The binder covered a surface made almost entirely of loops on a DELTA-thalatoxin-Avl1a-like protein from Polypteridae, a patch where aromatic and aliphatic side chains lay among charged ones. All structures and outcomes described here were predicted by computer, and none was measured.

Target sequence: MAEQIFKLTDPSLDLAVENTSKSIDSNRNVTIQLLNCSSTFILRNPKYFCSSGFNITPPPSILPKETAAIMCFTKRKVVPRGCVGVLTYELAKGDEESTVSCLAIMFSNPYDYFLYNIWCAAGIIEPNQACDEVLFRQMYDEKGDNRFSRMKASDNMSIYNAKDVIIKAKISDKRNAVLKVEMLDRNSYS

Starting minibinder, 91 residues: DEDDNVELSEEGEKIMEQAYKIADTEDYSKENLQRILALMRQALGADRLNRFLAKVKRAGDEGNIDELRRLVQDKPYWKVIIIVVRQLAAQ

This is the structural model for those sequences.
């Protein structure tokens, strides 16, 4: 699968996200639009864990400063389970620099909308925390955890203020869900 | 009650997967609901299926969402039973 990296100003980005999301042949999927709006940090060494579902458009191995990418996850068709997981990226100031922390993104597009809502969470975790079922459960279940912010699918945006960055996340309330995540430099907000 | 812990045989799981495939289309016409019910009857047996449908309907009528969540965590076929009960009620 070819990596798709966009400049933040690319006018085709939003259409590419929409077309990608609509093209997924399933009734539960998540297209992540990840915007690295930082002039300080690159994102590298992505990892993901799917509690259910699987990756169909992989995260790029490096997402440069001031660029964006699209990555996709979908449910498995044979089972009545949704598209649910967690993705992490390492933050570093450059390829030759040590990892400062990790961006963590949780998504849940459940099979049973009667019983469960669509959720996302985004935040910053320690570099040594594994991207696994434990991280997923922490991000899905734990209210008031100071490493991330959780939000149900809505028009509202989740905002997480970390030491060096601000993470904004919003997931659409649709079977073909779009999760938009923005990572911004803390100082650029002021 | 032992009904909540029913383990399907390998053949029963194969039959139930056919029901999952129909449910996955999200086309809940009367024809498709009948096909799902027939497959689940083959996999679970008529008496057990009727008890499971009634259990889900009772929990739904009482607003006992926690019971429904508990069931779907146990076995995946509860998810399809919930769909069938809700769709039949909508007709």
């Amino acid at each position: 699968m070819a990596e798709q990296i966009f400049k933040l100003t690319d006018p085709s980005l939003d259409l590419a996200v929409e077309n990608t999301s609509k093209s997924i042949d399933s009734n539960r999927n998540v297209t992540i639009q990840l915007l690295n709006c930082s002039s300080t940090f690159i994102l590298r060494n992505p990892k993901y864990f799917c509690s259910s579902g699987f990756n169909i458009t992989p995260p790029p191995s490096i997402l440069p400063k001031e660029t964006a990418a699209i990555m996709c996850f979908t449910k498995r068709k044979v089972v009545p389970r949704g598209c649910v997981g967690v993705l992490t990226y390492e933050l570093a100031k450059g390829d030759e620099e040590s990892t400062v922390s990790c961006l963590a993104i949780m998504f849940s597009n459940p099979y049973d909308y009667f019983l469960y809502n669509i959720w996302c969470a985004a935040g910053i975790i320690e570099p040594n925390q594994a991207c696994d079922e434990v991280l997923f459960r922490q991000m899905y279940d734990e209210k008031g955890d100071n490493r991330f912010s959780r939000m149900k699918a809505s028009d509202n945006m989740s905002i997480y203020n970390a030491k060096d960055v601000i993470i904004k996340a919003k997931i659409s309330d649709k079977r073909n869900a779009v999760l938009k995540v923005e990572m911004l430099d803390r100082n650029s907000y002021s | 009650d032992e009904d909540d812990n029913v383990e399907l045989s390998e053949e029963g799981e194969k039959i139930m997967e056919q029901a999952y495939k129909i449910a996955d289309t999200e086309d809940y016409s009367k024809e498709n609901l009948q096909r799902i019910l027939a497959l689940m009857r083959q996999a679970l047996g008529a008496d057990r299926l009727n008890r499971f449908l009634a259990k889900v309907k009772r929990a739904g009528d009482e607003g006992n969402i926690d019971e429904l969540r508990r069931l779907v965590q146990d076995k995946p076929y509860w998810k399809v039973i919930i769909i069938v009960v809700r769709q039949l009620a909508a007709q």

In the starting model, binder helix 1 lay against target V78 and P80, while binder D24 and E26 reached target K75, R28 and R175. Helices 4 and 5 covered the target loop from Y111 to Y116. Each candidate was made from, and compared with, the best design up to that point, called the template.

With D74K, the binder was predicted to hold the target more firmly. This loop position made no lasting contact with the target as either aspartate or lysine, so the contacts did not explain the gain, although reversing a charge can act at a distance. D74K entered the template.

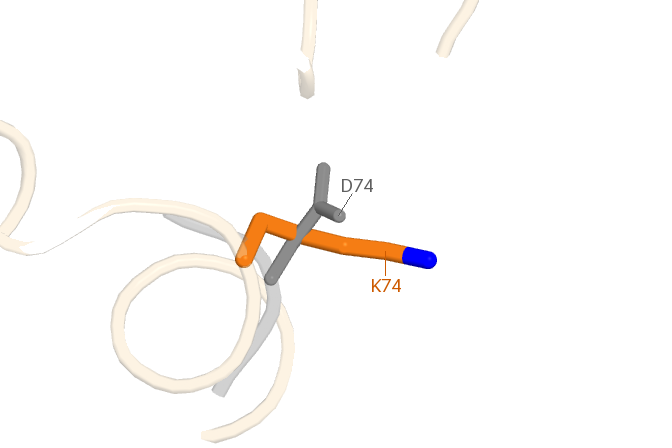
Binder mutation D74K, with the old side chain gray and the new one orange; target residues, blue in close-ups, are too distant to be drawn here. Dashes in these pictures mark polar contacts in a single prediction; some don't hold up in repeat predictions, and the text doesn't count them.

Modelling of D24N indicated impaired binding. The aspartate, on helix 1, had formed a salt bridge with target K75. Asparagine kept the backbone hydrogen bond to target N27 and added hydrogen bonds to target Y111 and the K77 backbone, but these neutral interactions apparently did not make up for the lost ion pair.

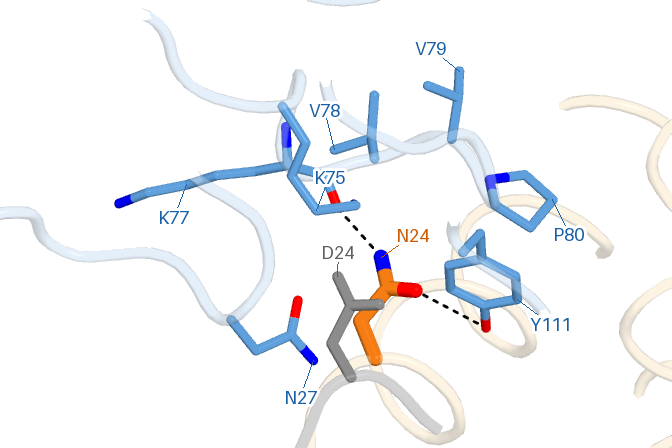
D24N with target N27, K75, K77, Y111 and neighbouring residues.

Y20I underperformed the template in the prediction. The tyrosine on helix 1 had rested against target V78 and P80. Isoleucine reached both, as well as target V79, and binder D24 gained a hydrogen bond to target Y111. Despite those additions, a branched side chain was probably a poorer match for proline than the flat face of a ring.

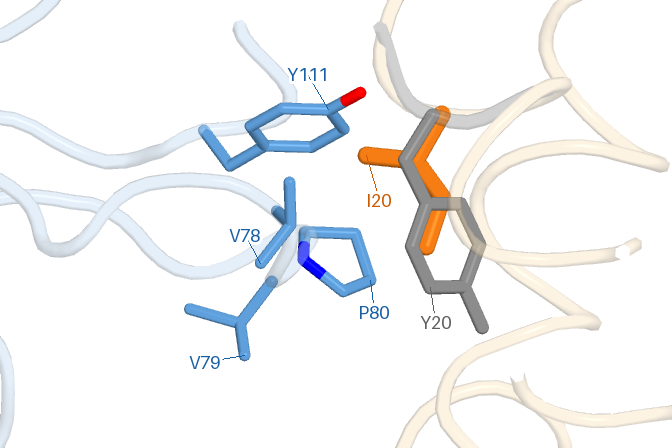
Y20I with target V78, V79, P80 and Y111.

With A23I, the modelled hold on the target weakened. This helix 1 alanine had only grazed target Y111, and isoleucine did no more than brush Y111 and N27. Binder D24 gained a hydrogen bond to the backbone of target V78, while binder E26 lost its packing against target R175. The extra bulk may have disturbed its neighbours without finding useful packing of its own.

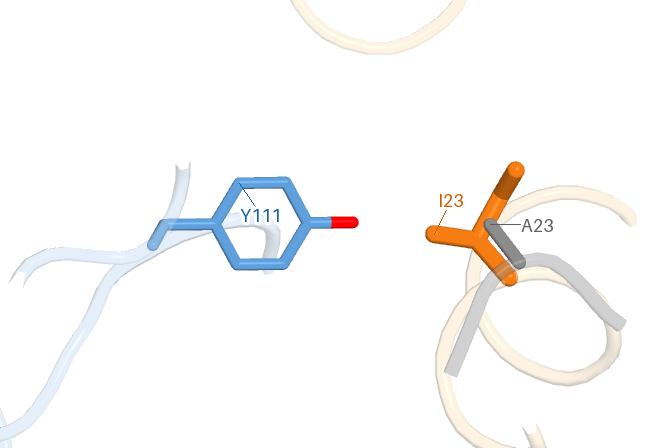
A23I beside target Y111.

For Y20W, the model gave severely impaired binding. Whereas tyrosine had sat on target V78 and P80, the tryptophan candidate could not be placed reliably, leaving no new contacts to interpret. Together with the isoleucine result, this suggested a site suited to the particular size and shape of tyrosine.

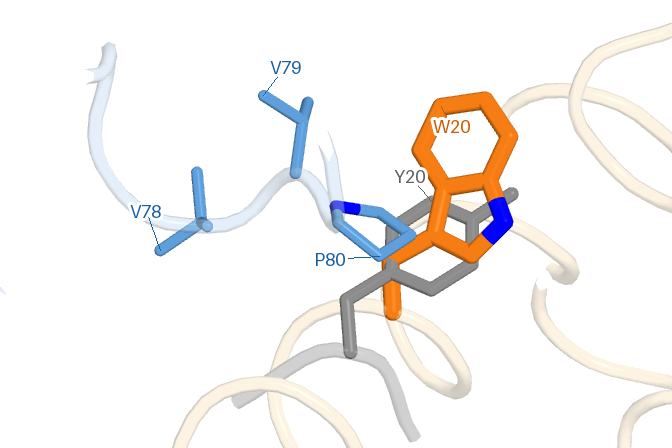
Y20W with target V78, V79 and P80.

V72D was predicted to outperform the template. The valine on helix 4 had touched target L115; aspartate kept that contact and also packed against and hydrogen-bonded to target Y116. Elsewhere, binder I82 met target L115, and binder R86 formed a salt bridge with target D112. Binder E26 and I65 lost their packing on target R175 and F114, respectively, and binder K79 lost its hydrogen bond to the target P80 backbone. The new interactions seemed to outweigh these losses, and V72D was carried forward.

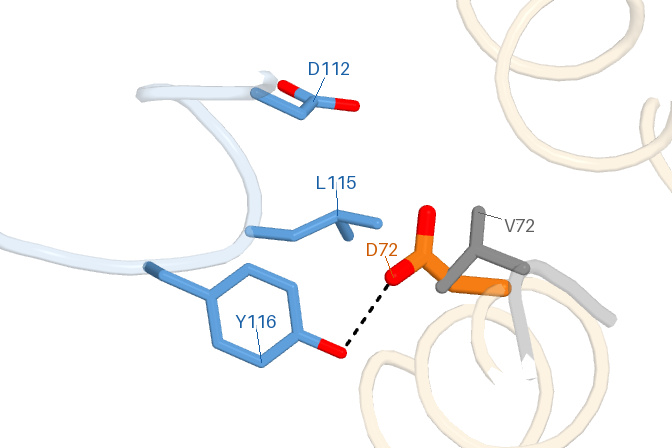
V72D with target D112, L115 and Y116.

With I83V, the computed grip on the target tightened. The helix 5 isoleucine had packed against target Y111, whereas valine, one carbon smaller, only skimmed Y111 and D112. Binder K79 gained packing on target Y111, and binder Q73 a hydrogen bond to target Y116, so trimming the side chain may have let its neighbours settle closer. I83V joined the template.

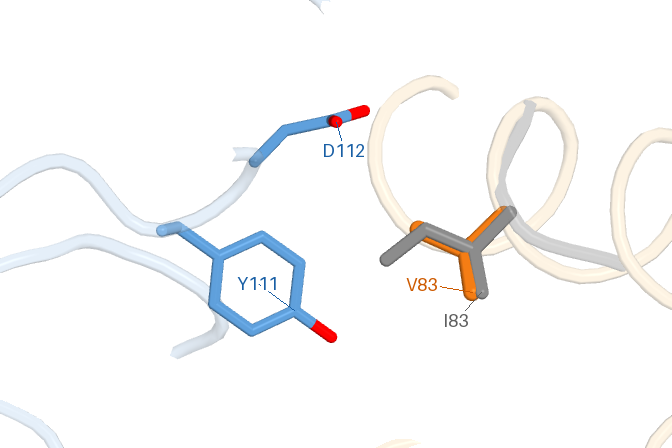
I83V with target Y111 and D112.

The prediction for G60Y was essentially unaltered binding. The glycine on helix 3 had made no steady contact, while tyrosine reached target F114, as binder I65 now did too. More hydrophobic contact with that ring appeared to offer little net benefit, and the glycine stayed.

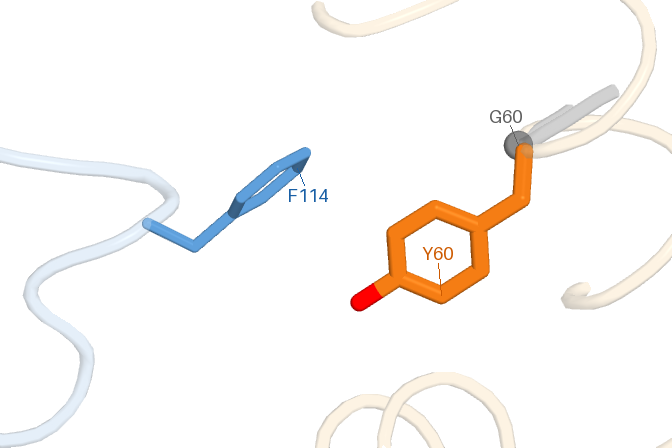
G60Y beside target F114.

R86W fell short of the template in the model. The helix 5 arginine had both leaned on target F114 and paired with target D112, and tryptophan preserved only the packing. Binder D72 gained a salt bridge and a backbone hydrogen bond to target R81 but also came close to the like-charged target D112, while binder K79 lost its packing on R81. The arginine's positive charge plausibly helped the two acidic surfaces approach each other.

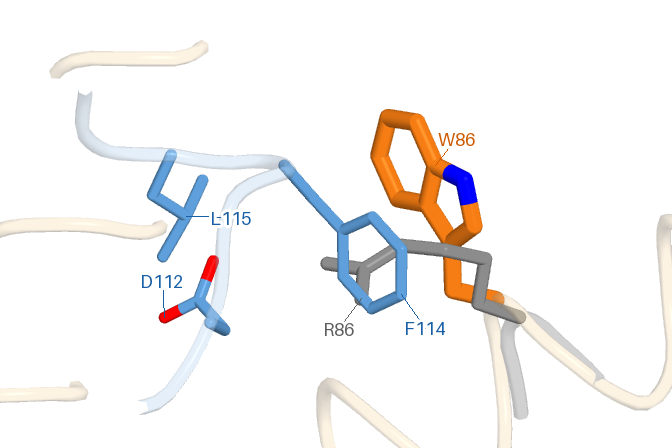
R86W with target D112, F114 and L115.

With D72M, the binder was expected to hold the target far less firmly. Methionine still lay against target L115 and Y116, and reached D112 too, but the hydrogen bonds to Y116 from binder positions 72 and 73 disappeared. Binder K79 exchanged packing on target R81 for a hydrogen bond to the target P80 backbone, and binder I65 met target L115. Nonpolar contact seemed a poor substitute for the carboxylate's polar interactions.

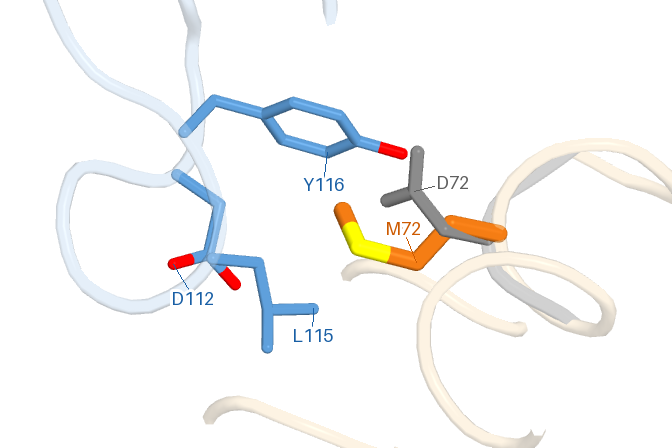
D72M with target D112, L115 and Y116.

Modelling of K79P gave improved binding. The lysine, early in helix 5, had stretched across target P80, R81 and Y111, and proline touched only Y111. Binder D72 and K74 gained backbone hydrogen bonds to target R81, although binder Q73 lost its bond to target Y116. Proline is often tolerated near the start of a helix, and here it may have stiffened the backbone while clearing a positive charge away from R81. K79P was kept.

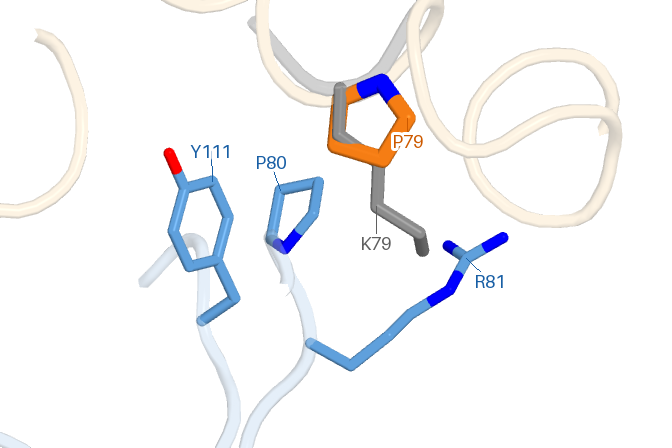
K79P with target P80, R81 and Y111.

D24Y was computed to perform much like the template. Tyrosine gave up the salt bridge to target K75 but kept the backbone hydrogen bond to target N27, added a bond to that residue's own backbone, and packed against target N27, K77 and V78. Binder E26 lost its hydrogen bond to N27. Broader packing perhaps repaid the missing charge in a way that the smaller asparagine could not. The template retained aspartate.

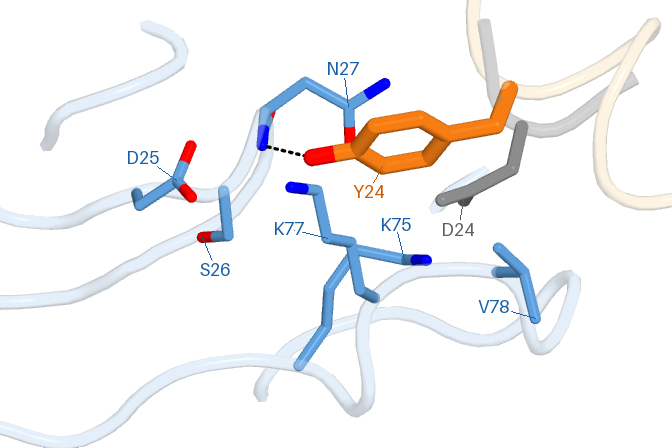
D24Y with target N27, K75, K77, V78 and neighbouring residues.

With Q73E, the predicted hold was about as firm as before. Glutamine and glutamate alike made only glancing contact with target R81 and Y116 from helix 4. The added charge formed no salt bridge, which probably explained its lack of effect, and the mutation was not adopted.

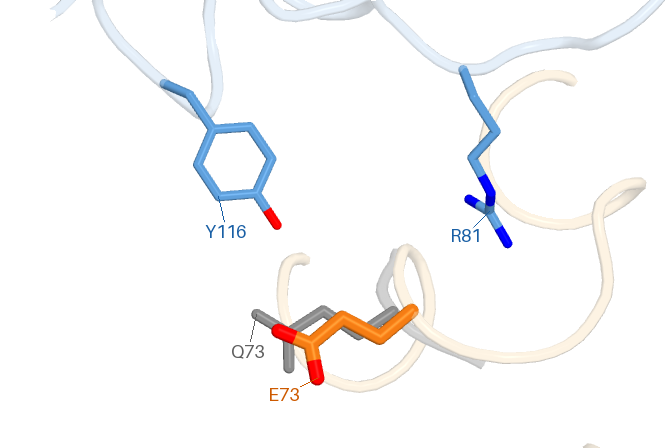
Q73E with target R81 and Y116.

For R86P, the model returned greatly impaired binding. Proline lost both the salt bridge to target D112 and the packing on target F114, and the binder shifted on the target. Binder A23, D72 and Q73 found new polar contacts, but binder K74, P76 and P79 lost their contacts with target R81, P80 and Y111, respectively. Besides removing the charge, as tryptophan had, a proline this far into helix 5 probably distorted it.

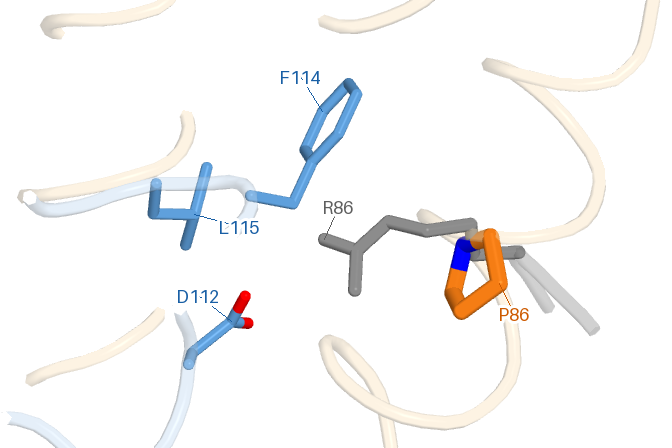
R86P with target D112, F114 and L115.

D72S ranked far below the template in the prediction. Serine kept the backbone hydrogen bond to target R81 and the hydrogen bond to target Y116, but no longer packed against target L115 or Y116. Valine and methionine had offered packing without the bond to Y116, and serine offered the reverse. Aspartate seemed to be favored because it supplied both, perhaps helped by its charge near target R81.

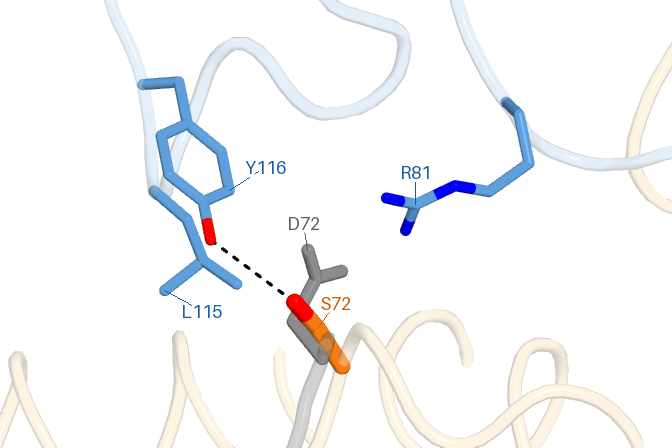
D72S with target R81, L115 and Y116.

The best design overall carried V72D+D74K+K79P+I83V, and its predicted binding was far better than that of the start, with a confidently modelled interface.

Final sequence: DEDDNVELSEEGEKIMEQAYKIADTEDYSKENLQRILALMRQALGADRLNRFLAKVKRAGDEGNIDELRRLDQKKPYWPVIIVVVRQLAAQ

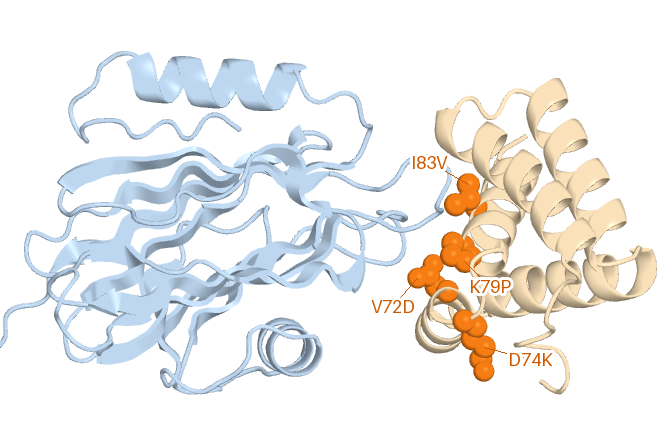
The whole final complex, with the target pale blue, the binder pale orange and the side chains that differ from the start as orange spheres.

Along the target loop from Y111 to Y116, the predictions favored packing combined with well-placed polar groups. Binder position 72 did best as aspartate, lying against target L115 and Y116 and hydrogen-bonding to the latter, and position 86 as arginine, spanning target D112 and F114. Binder L68, R69 and I82 also surrounded target L115, though they were never varied. Near target Y111, compact residues were preferred, with proline at binder position 79, valine at 83 and alanine at 23. Lysine was preferred to aspartate at binder position 74, whose backbone ended up bonded to target R81.

Across the rest of the site, the predictions favored tyrosine at binder position 20, over target V78 and P80. Position 24 accepted either an aspartate paired with target K75 or a tyrosine with compensating packing, while binder E26, also never varied, paired with target R28 and R175. The models argued against methionine or serine at 72, losing the arginine at 86, isoleucine or tryptophan at 20, extra bulk at 23 and asparagine at 24. Added contacts alone were a poor guide to predicted binding, which seemed to depend more on matching each side chain's shape and polarity to its place.